The target is an anti-sigma factor antagonist from Spirochaetota.

Target sequence: MKYVLEEGKGSVTIKIEEELLNTQNSEELKTILNELYIKGNRQIEMDLSRVKATNSSGIGKILFFYKKLSEEGGSLKIKAISKDLKETFKLLRLDKLFNL

Starting binder sequence: DEEDEEEEEEFLRLFEFLIVLFLFAREYGDEEVFEIFLESLEDLLEEIEDEEIVEEFIDEFYDLFDGDEELYDDFADIVRRVFREVQRERRRRQ

This is the structural model for those sequences.
């Protein structure tokens, strides 16, 4: 999976450089997020501005890490999102969960 | 045409996403995600008039429950109950 990590003040941003978040790269995303978590990151931001579509696996991984970080007083935030993916989130009412 | 087929595929994808929300909410006992599931399910079912189509959707995704019959039956019961409420509301508006 193509991605970029950007370290900020008290947070880390993962930018996904794929147009489709499918089952395979969603497993890779889970691995990357676990590594950030193991290193002590609890404030994680996702830039999904290039992601146009996802499937149930992608949504599941995002929700899993949202819950995992929230339970420890951290957060998983969506810093940027494409128009197409945002409409999908809105139809599922996930826009309110992630303040989109 | 191609546009209508894309909308039907989007509809099926949205239903699959609802199953993921349900499974997540049940696994973690997450009331917020469960309420999101119920609201989104109601919105989606407002677009369906035919009960046979609802049953086809329920049957289509049986494999996502990995043989957990109780969880599948719970999901199916909720979908059917919500659809009956949607249909009752339609009849009152007519």

Nothing here is measured experimentally; structures and binding outcomes alike are computational predictions.

The first trial makes two edits to the binder: leucine 12 to arginine and isoleucine 36 to histidine. The predicted outcome for binding is an improvement. Position 12, in the first helix, has no steady target contact either way. In the second helix, Ile36 lies against the target's Arg93 and Leu97, whereas His36 meets Arg93 and Lys96. The binder's Leu21 also gains target Leu92, and its Ser40 gains a hydrogen bond to the backbone of target Leu91, while its Glu32 leaves target Leu97. Neither edit can be credited alone, and both enter the working design.

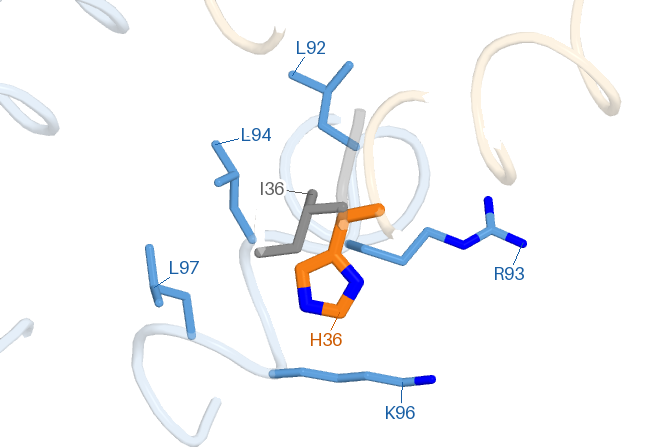
Isoleucine 36 to histidine, with the old side chain gray, the new one orange, and target residues including Arg93, Lys96 and Leu97 blue. Here and below, any dashes link polar atoms that lie close in one sampled model; the text goes by what most predictions agree on, which may be fewer bonds.

With glutamate 16 to arginine and phenylalanine 24 to histidine, the binder is predicted to hold the target more loosely. In the first helix, Glu16 hydrogen-bonds to target Ser56, and Phe24 rests on target Leu63 and Lys67. The variant cannot be placed reliably, so its contacts are unknown. Losing a hydrogen-bond acceptor or putting a polar ring against a leucine could each be responsible. Neither edit is kept.

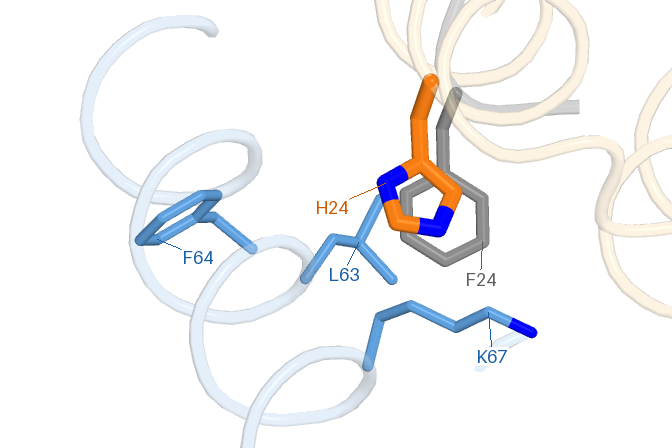
Phenylalanine 24 to histidine, beside the target's Leu63, Phe64 and Lys67.

Valine 20 to leucine and leucine 21 to valine, when placed in the working design, shift predicted binding unfavorably. These first-helix neighbors touch different spots: Val20 meets target Ser56, and Leu21 meets target Leu92 and Leu94. After the swap, no convincing complex emerges. The composition is the same, which suggests that where the bulk sits matters. The pair is dropped.

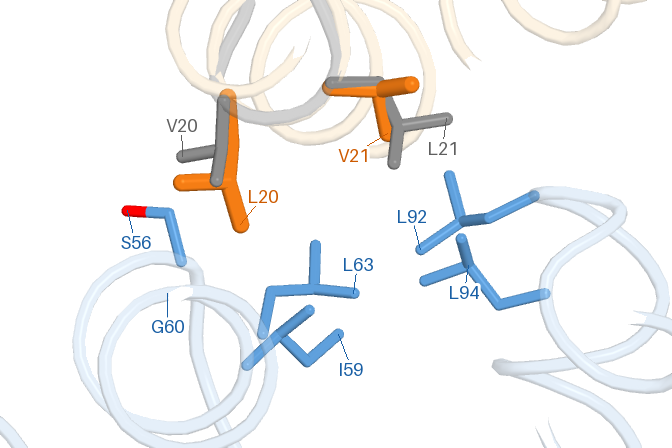
Valine 20 to leucine and leucine 21 to valine, with target residues including Ser56, Gly60, Leu92 and Leu94.

Binding is next evaluated for arginine 13 to phenylalanine with phenylalanine 17 to isoleucine, which together are predicted to hurt it. The binder's Arg13 only grazes target Thr54 and Thr88, but Phe17, a turn further along, nestles among target Thr54, Asn55, Ser56, Ile59, Thr88 and Leu92. The variant has no dependable placement. Disturbing that pocket seems the likelier cause, though this trial cannot separate the edits, and both are discarded.

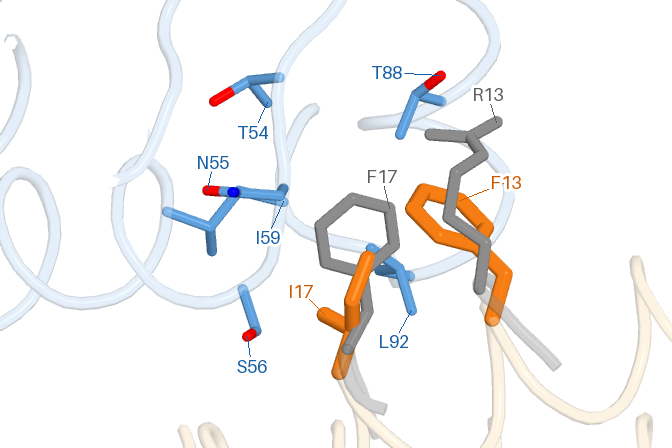
Phenylalanine 17 to isoleucine and arginine 13 to phenylalanine, with target residues including Thr54, Ile59, Thr88 and Leu92.

When aspartate 43 to isoleucine is applied, binding is expected to weaken. From the second helix, Asp43 forms a salt bridge with target Arg93. The modelled complex becomes too uncertain to read, but isoleucine cannot supply that charge, so the missing bridge is a reasonable explanation. Asp43 stays.

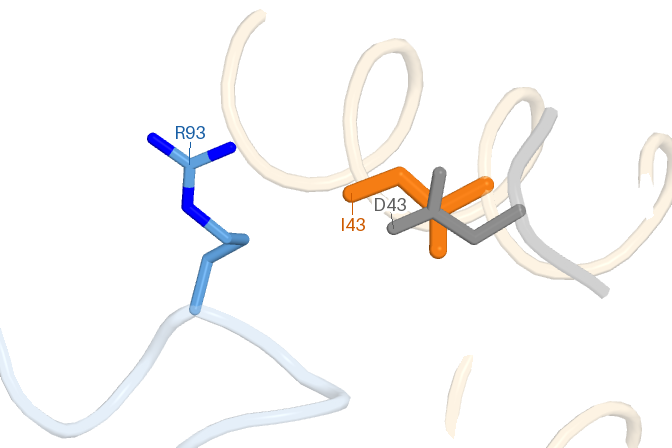
Aspartate 43 to isoleucine, next to the target's Arg93.

A single edit is now made to the binder: valine 20 to leucine. The predicted outcome is a large decline. Val20 sits against target Ser56, while Leu20 leaves the binder without a trustworthy position. The helix probably passes too close to the target here to admit a longer side chain. This edit could therefore account for the earlier swap's decline by itself, and Val20 is retained.

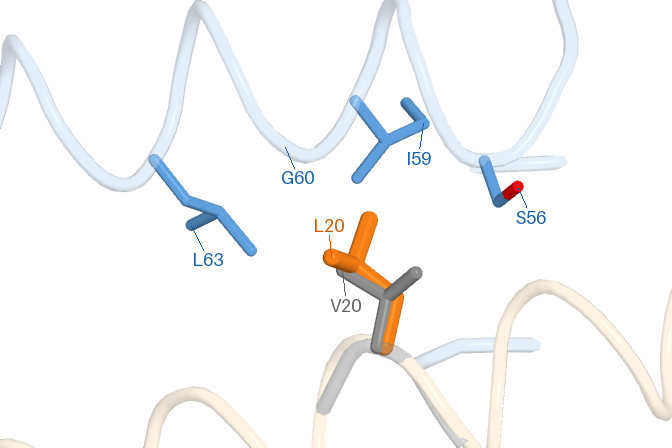
Valine 20 to leucine, facing the target's Ser56, Ile59, Gly60 and Leu63.

Once valine 33 to methionine and aspartate 43 to glutamine are introduced, the binder is computed to bind more loosely. Both sit in the second helix, where Val33 touches target Leu97 and Asp43 pairs with target Arg93. The new contacts cannot be assigned with confidence. Removing the charge at 43 again accompanies a decline, although the longer methionine may contribute. The working design takes neither.

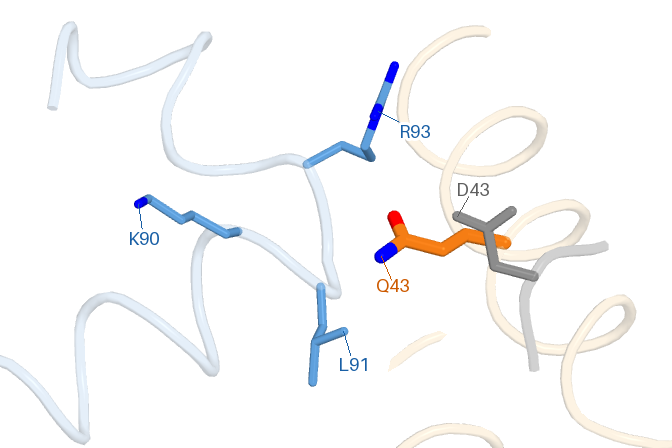
Aspartate 43 to glutamine, near the target's Lys90, Leu91 and Arg93.

Phenylalanine 17 to methionine, placed in the working design, shifts predicted binding favorably, and by a large margin. Met17 touches the same target residues as the ring it replaces: Thr54, Asn55, Ser56, Ile59, Thr88 and Leu92. The contacts alone therefore do not explain the gain. A flexible, unbranched side chain may settle into this partly polar pocket more comfortably than a rigid ring. Met17 is carried forward.

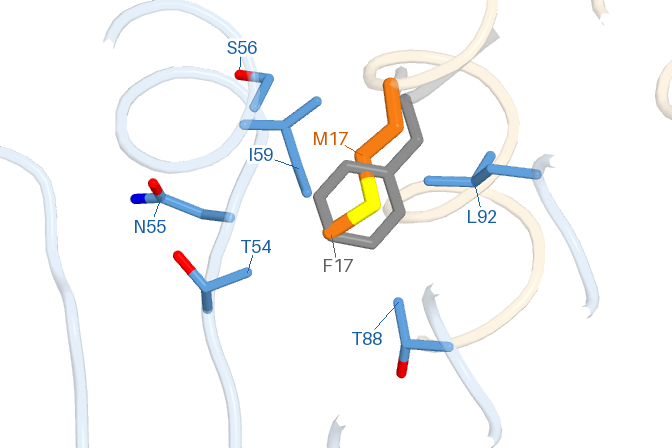
Phenylalanine 17 to methionine, among the target's Thr54, Asn55, Ser56, Ile59, Thr88 and Leu92.

Binding is evaluated for tyrosine 28 to asparagine, which neither helps nor hurts in the prediction. Near the end of the first helix, Tyr28 leans on target Phe64 and Lys67. Asn28 keeps only Lys67, and the binder's Phe24 also loses Phe64. These aromatic contacts appear dispensable in this setting, but without a gain the working design keeps Tyr28.

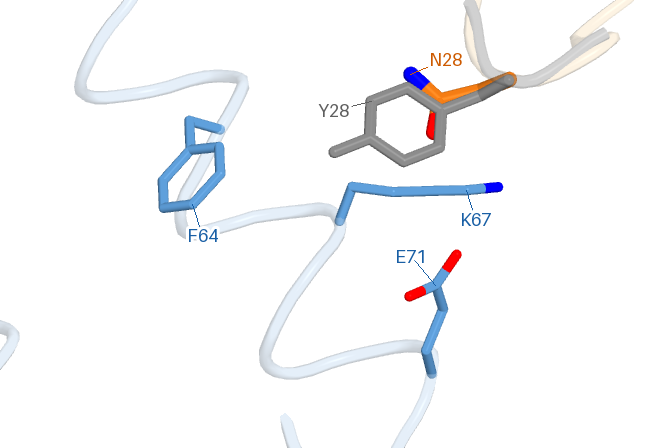
Tyrosine 28 to asparagine, with the target's Phe64, Lys67 and Glu71.

When leucine 21 to glutamine and glutamate 39 to aspartate are applied, the hold on the target is expected to weaken. Leu21 touches target Leu63 and Leu92; Gln21 keeps Leu92 and hydrogen-bonds to its backbone, but loses Leu63. In the second helix, the shorter Asp39 touches target Arg93 without the salt bridge that Glu39 makes. The binder's Phe24 and Tyr28 both lose target Phe64. The new hydrogen bond apparently does not repay these losses, and both edits are set aside.

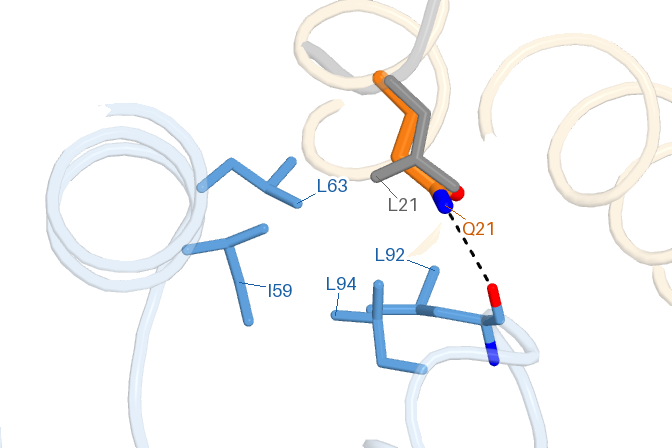
Leucine 21 to glutamine, with the target's Ile59, Leu63, Leu92 and Leu94.

Another edit is made to the binder: methionine 17 to isoleucine. The computed outcome is a steep decline. Ile17 still meets target Asn55, Ser56, Ile59 and Leu92, but no longer reaches Thr54 or Thr88. Both phenylalanine and methionine reach those threonines, so a shorter side chain that branches near the backbone probably fills the pocket poorly. Met17 remains.

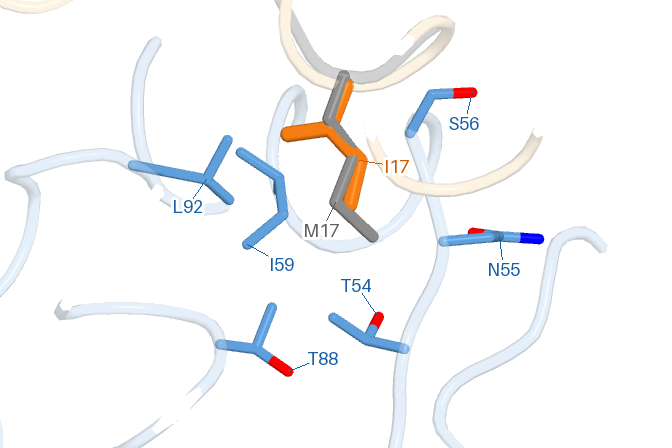
Methionine 17 to isoleucine, among the target's Thr54, Asn55, Ser56, Ile59, Thr88 and Leu92.

With isoleucine 53 to leucine in place, the binder is predicted to bind more tightly. This third-helix position has no steady target contact before or after, so the interface offers no explanation. Leucine generally suits a helix better and might steady the binder's own fold. It joins the working design.

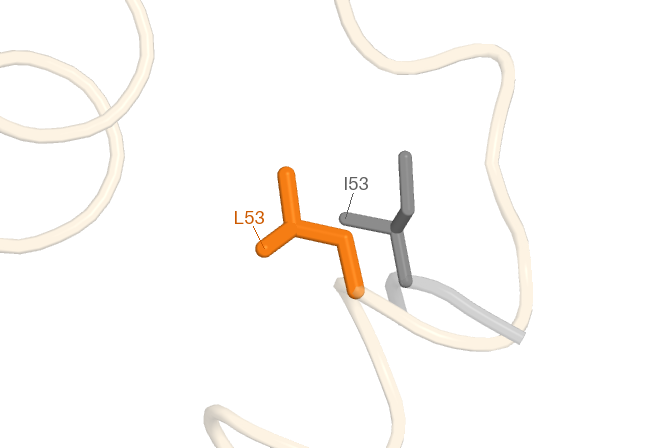
Isoleucine 53 to leucine, with no target residue close enough to draw.

Phenylalanine 24 to valine and aspartate 77 to arginine, placed in the working design, leave predicted binding about where it is. Val24 keeps the ring's contacts with target Leu63 and Phe64 but gives up Lys67. Nearby, the binder's Val20, Glu27 and Tyr28 gain target Ile59, Phe64 and Glu71, respectively. Position 77, in the fourth helix, makes no lasting contact in either form. The gains and losses may cancel, and the pair is not adopted.

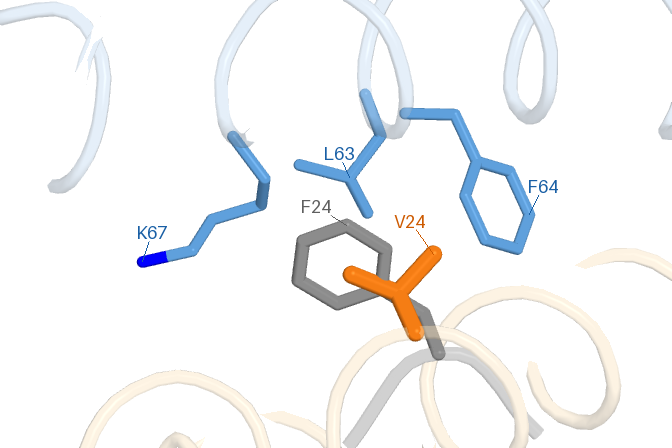
Phenylalanine 24 to valine, beside the target's Leu63, Phe64 and Lys67.

Binding is evaluated for glutamate 46 to lysine, which is predicted to make little difference. Neither side chain engages the target steadily from this part of the second helix, which probably explains why a charge reversal is tolerated. Glu46 stays.

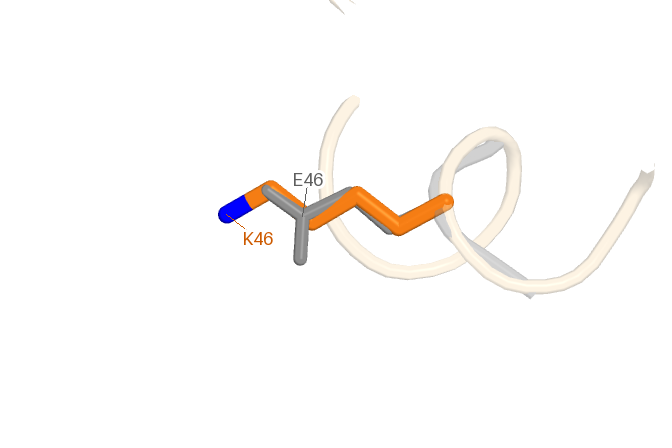
Glutamate 46 to lysine, with no target residue near enough to show.

When phenylalanine 24 to valine is applied with histidine 36 to leucine, binding is expected to strengthen. This time Val24 retains target Leu63, Phe64 and Lys67. Leu36 keeps the histidine's contacts with target Arg93 and Lys96 and adds Leu97, a natural hydrophobic partner. The binder's Val20, Leu21 and Glu27 also gain target Ile59, Leu94 and Phe64, respectively. The smaller valine may let the first helix settle closer while leucine improves packing from the second, but neither is tested alone. Both are carried forward.

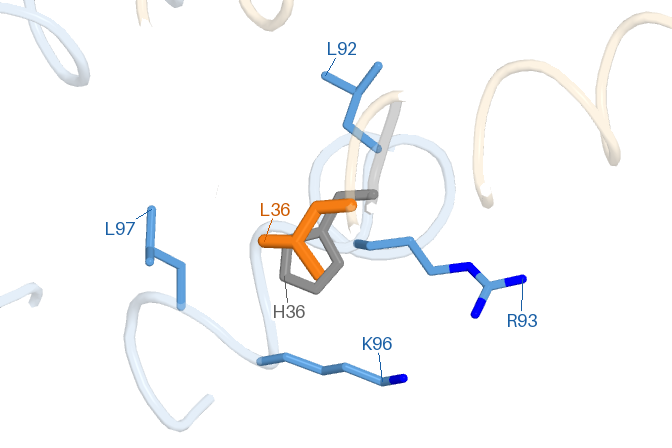
Histidine 36 to leucine, with the target's Leu92, Arg93, Lys96 and Leu97.

An edit is made in the binder's first helix: leucine 18 to isoleucine. The predicted outcome is an improvement. Leu18 rests against target Leu92, which Ile18 only brushes. The binder also loses the hydrogen bond from its Arg13 to the backbone of target Thr54, the contact of its Met17 with that threonine, and that of its Leu21 with target Leu63. These losses do not explain the gain. Ile18 enters the working design.

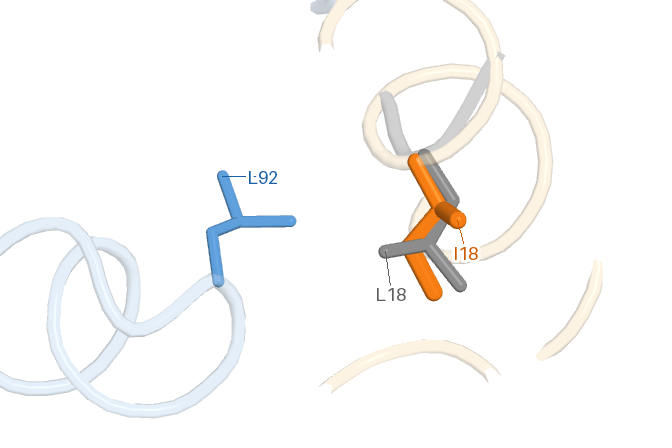
Leucine 18 to isoleucine, near the target's Leu92.

Once glutamate 51 to proline and glutamate 52 to glycine are introduced, the binder is predicted to bind much as before. Neither third-helix position has a persistent target contact, with the old residues or the new. Proline and glycine often disturb helices, but any such effect seems not to reach the interface. Both glutamates stay.

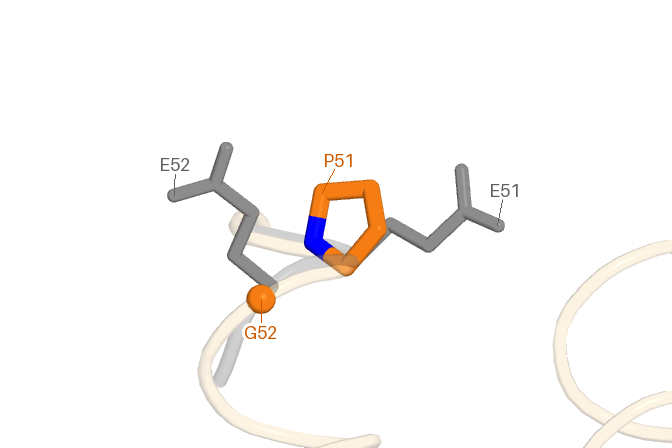
Glutamate 51 to proline and glutamate 52 to glycine, with no target residue close enough to appear.

The best design overall carries Arg12, Met17, Ile18, Val24, Leu36 and Leu53. It is predicted to bind far better than the starting design, and its interface is modelled with confidence.

Final binder sequence: DEEDEEEEEEFRRLFEMIIVLFLVAREYGDEEVFELFLESLEDLLEEIEDEELVEEFIDEFYDLFDGDEELYDDFADIVRRVFREVQRERRRRQ

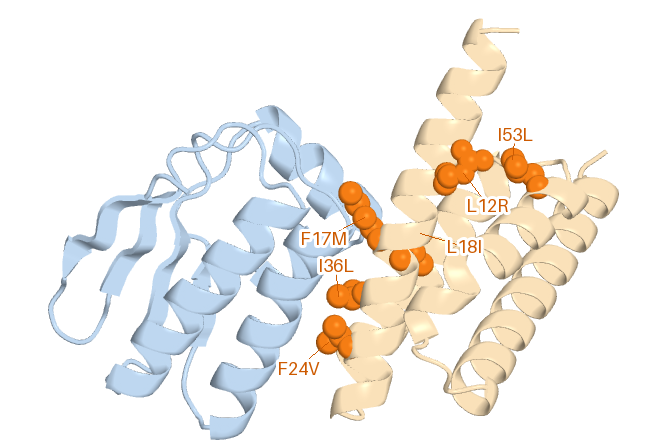
The whole final complex, with the target pale blue, the binder pale orange, and side chains that differ from the start as orange spheres.

The predictions favor a binder that presents two helices, with closely fitted hydrophobic side chains flanked by acids. The clearest preference is at binder position 17, in the pocket lined by target Asn55, Ser56, Ile59, Thr88 and Leu92, where methionine does far better than phenylalanine or isoleucine. Position 20 favors compact valine over leucine against target Ser56 and Ile59. On the weaker evidence of paired edits, the predictions favor leucine at 21 against target Leu92 and Leu94, valine at 24 against target Leu63 and Phe64, and leucine at 36 against target Arg93 and Leu97. They also favor the binder's Ile18 and Leu53, for reasons the contacts do not reveal.

Around this core, the binder's Glu16 hydrogen-bonds to target Ser56, its Asp30 pairs with target Lys67, its Glu39 with target Arg93 and Lys96, and its Asp43 with target Arg93. Of these acids, only Asp43 is tested by an edit of its own. Binder positions 28, 46, 51 and 52 tolerate the substitutions tried. The predictions argue against isoleucine at 17, extra bulk at 20 and, more tentatively, a polar side chain at 21, and against giving up the salt bridges to the target's Arg93.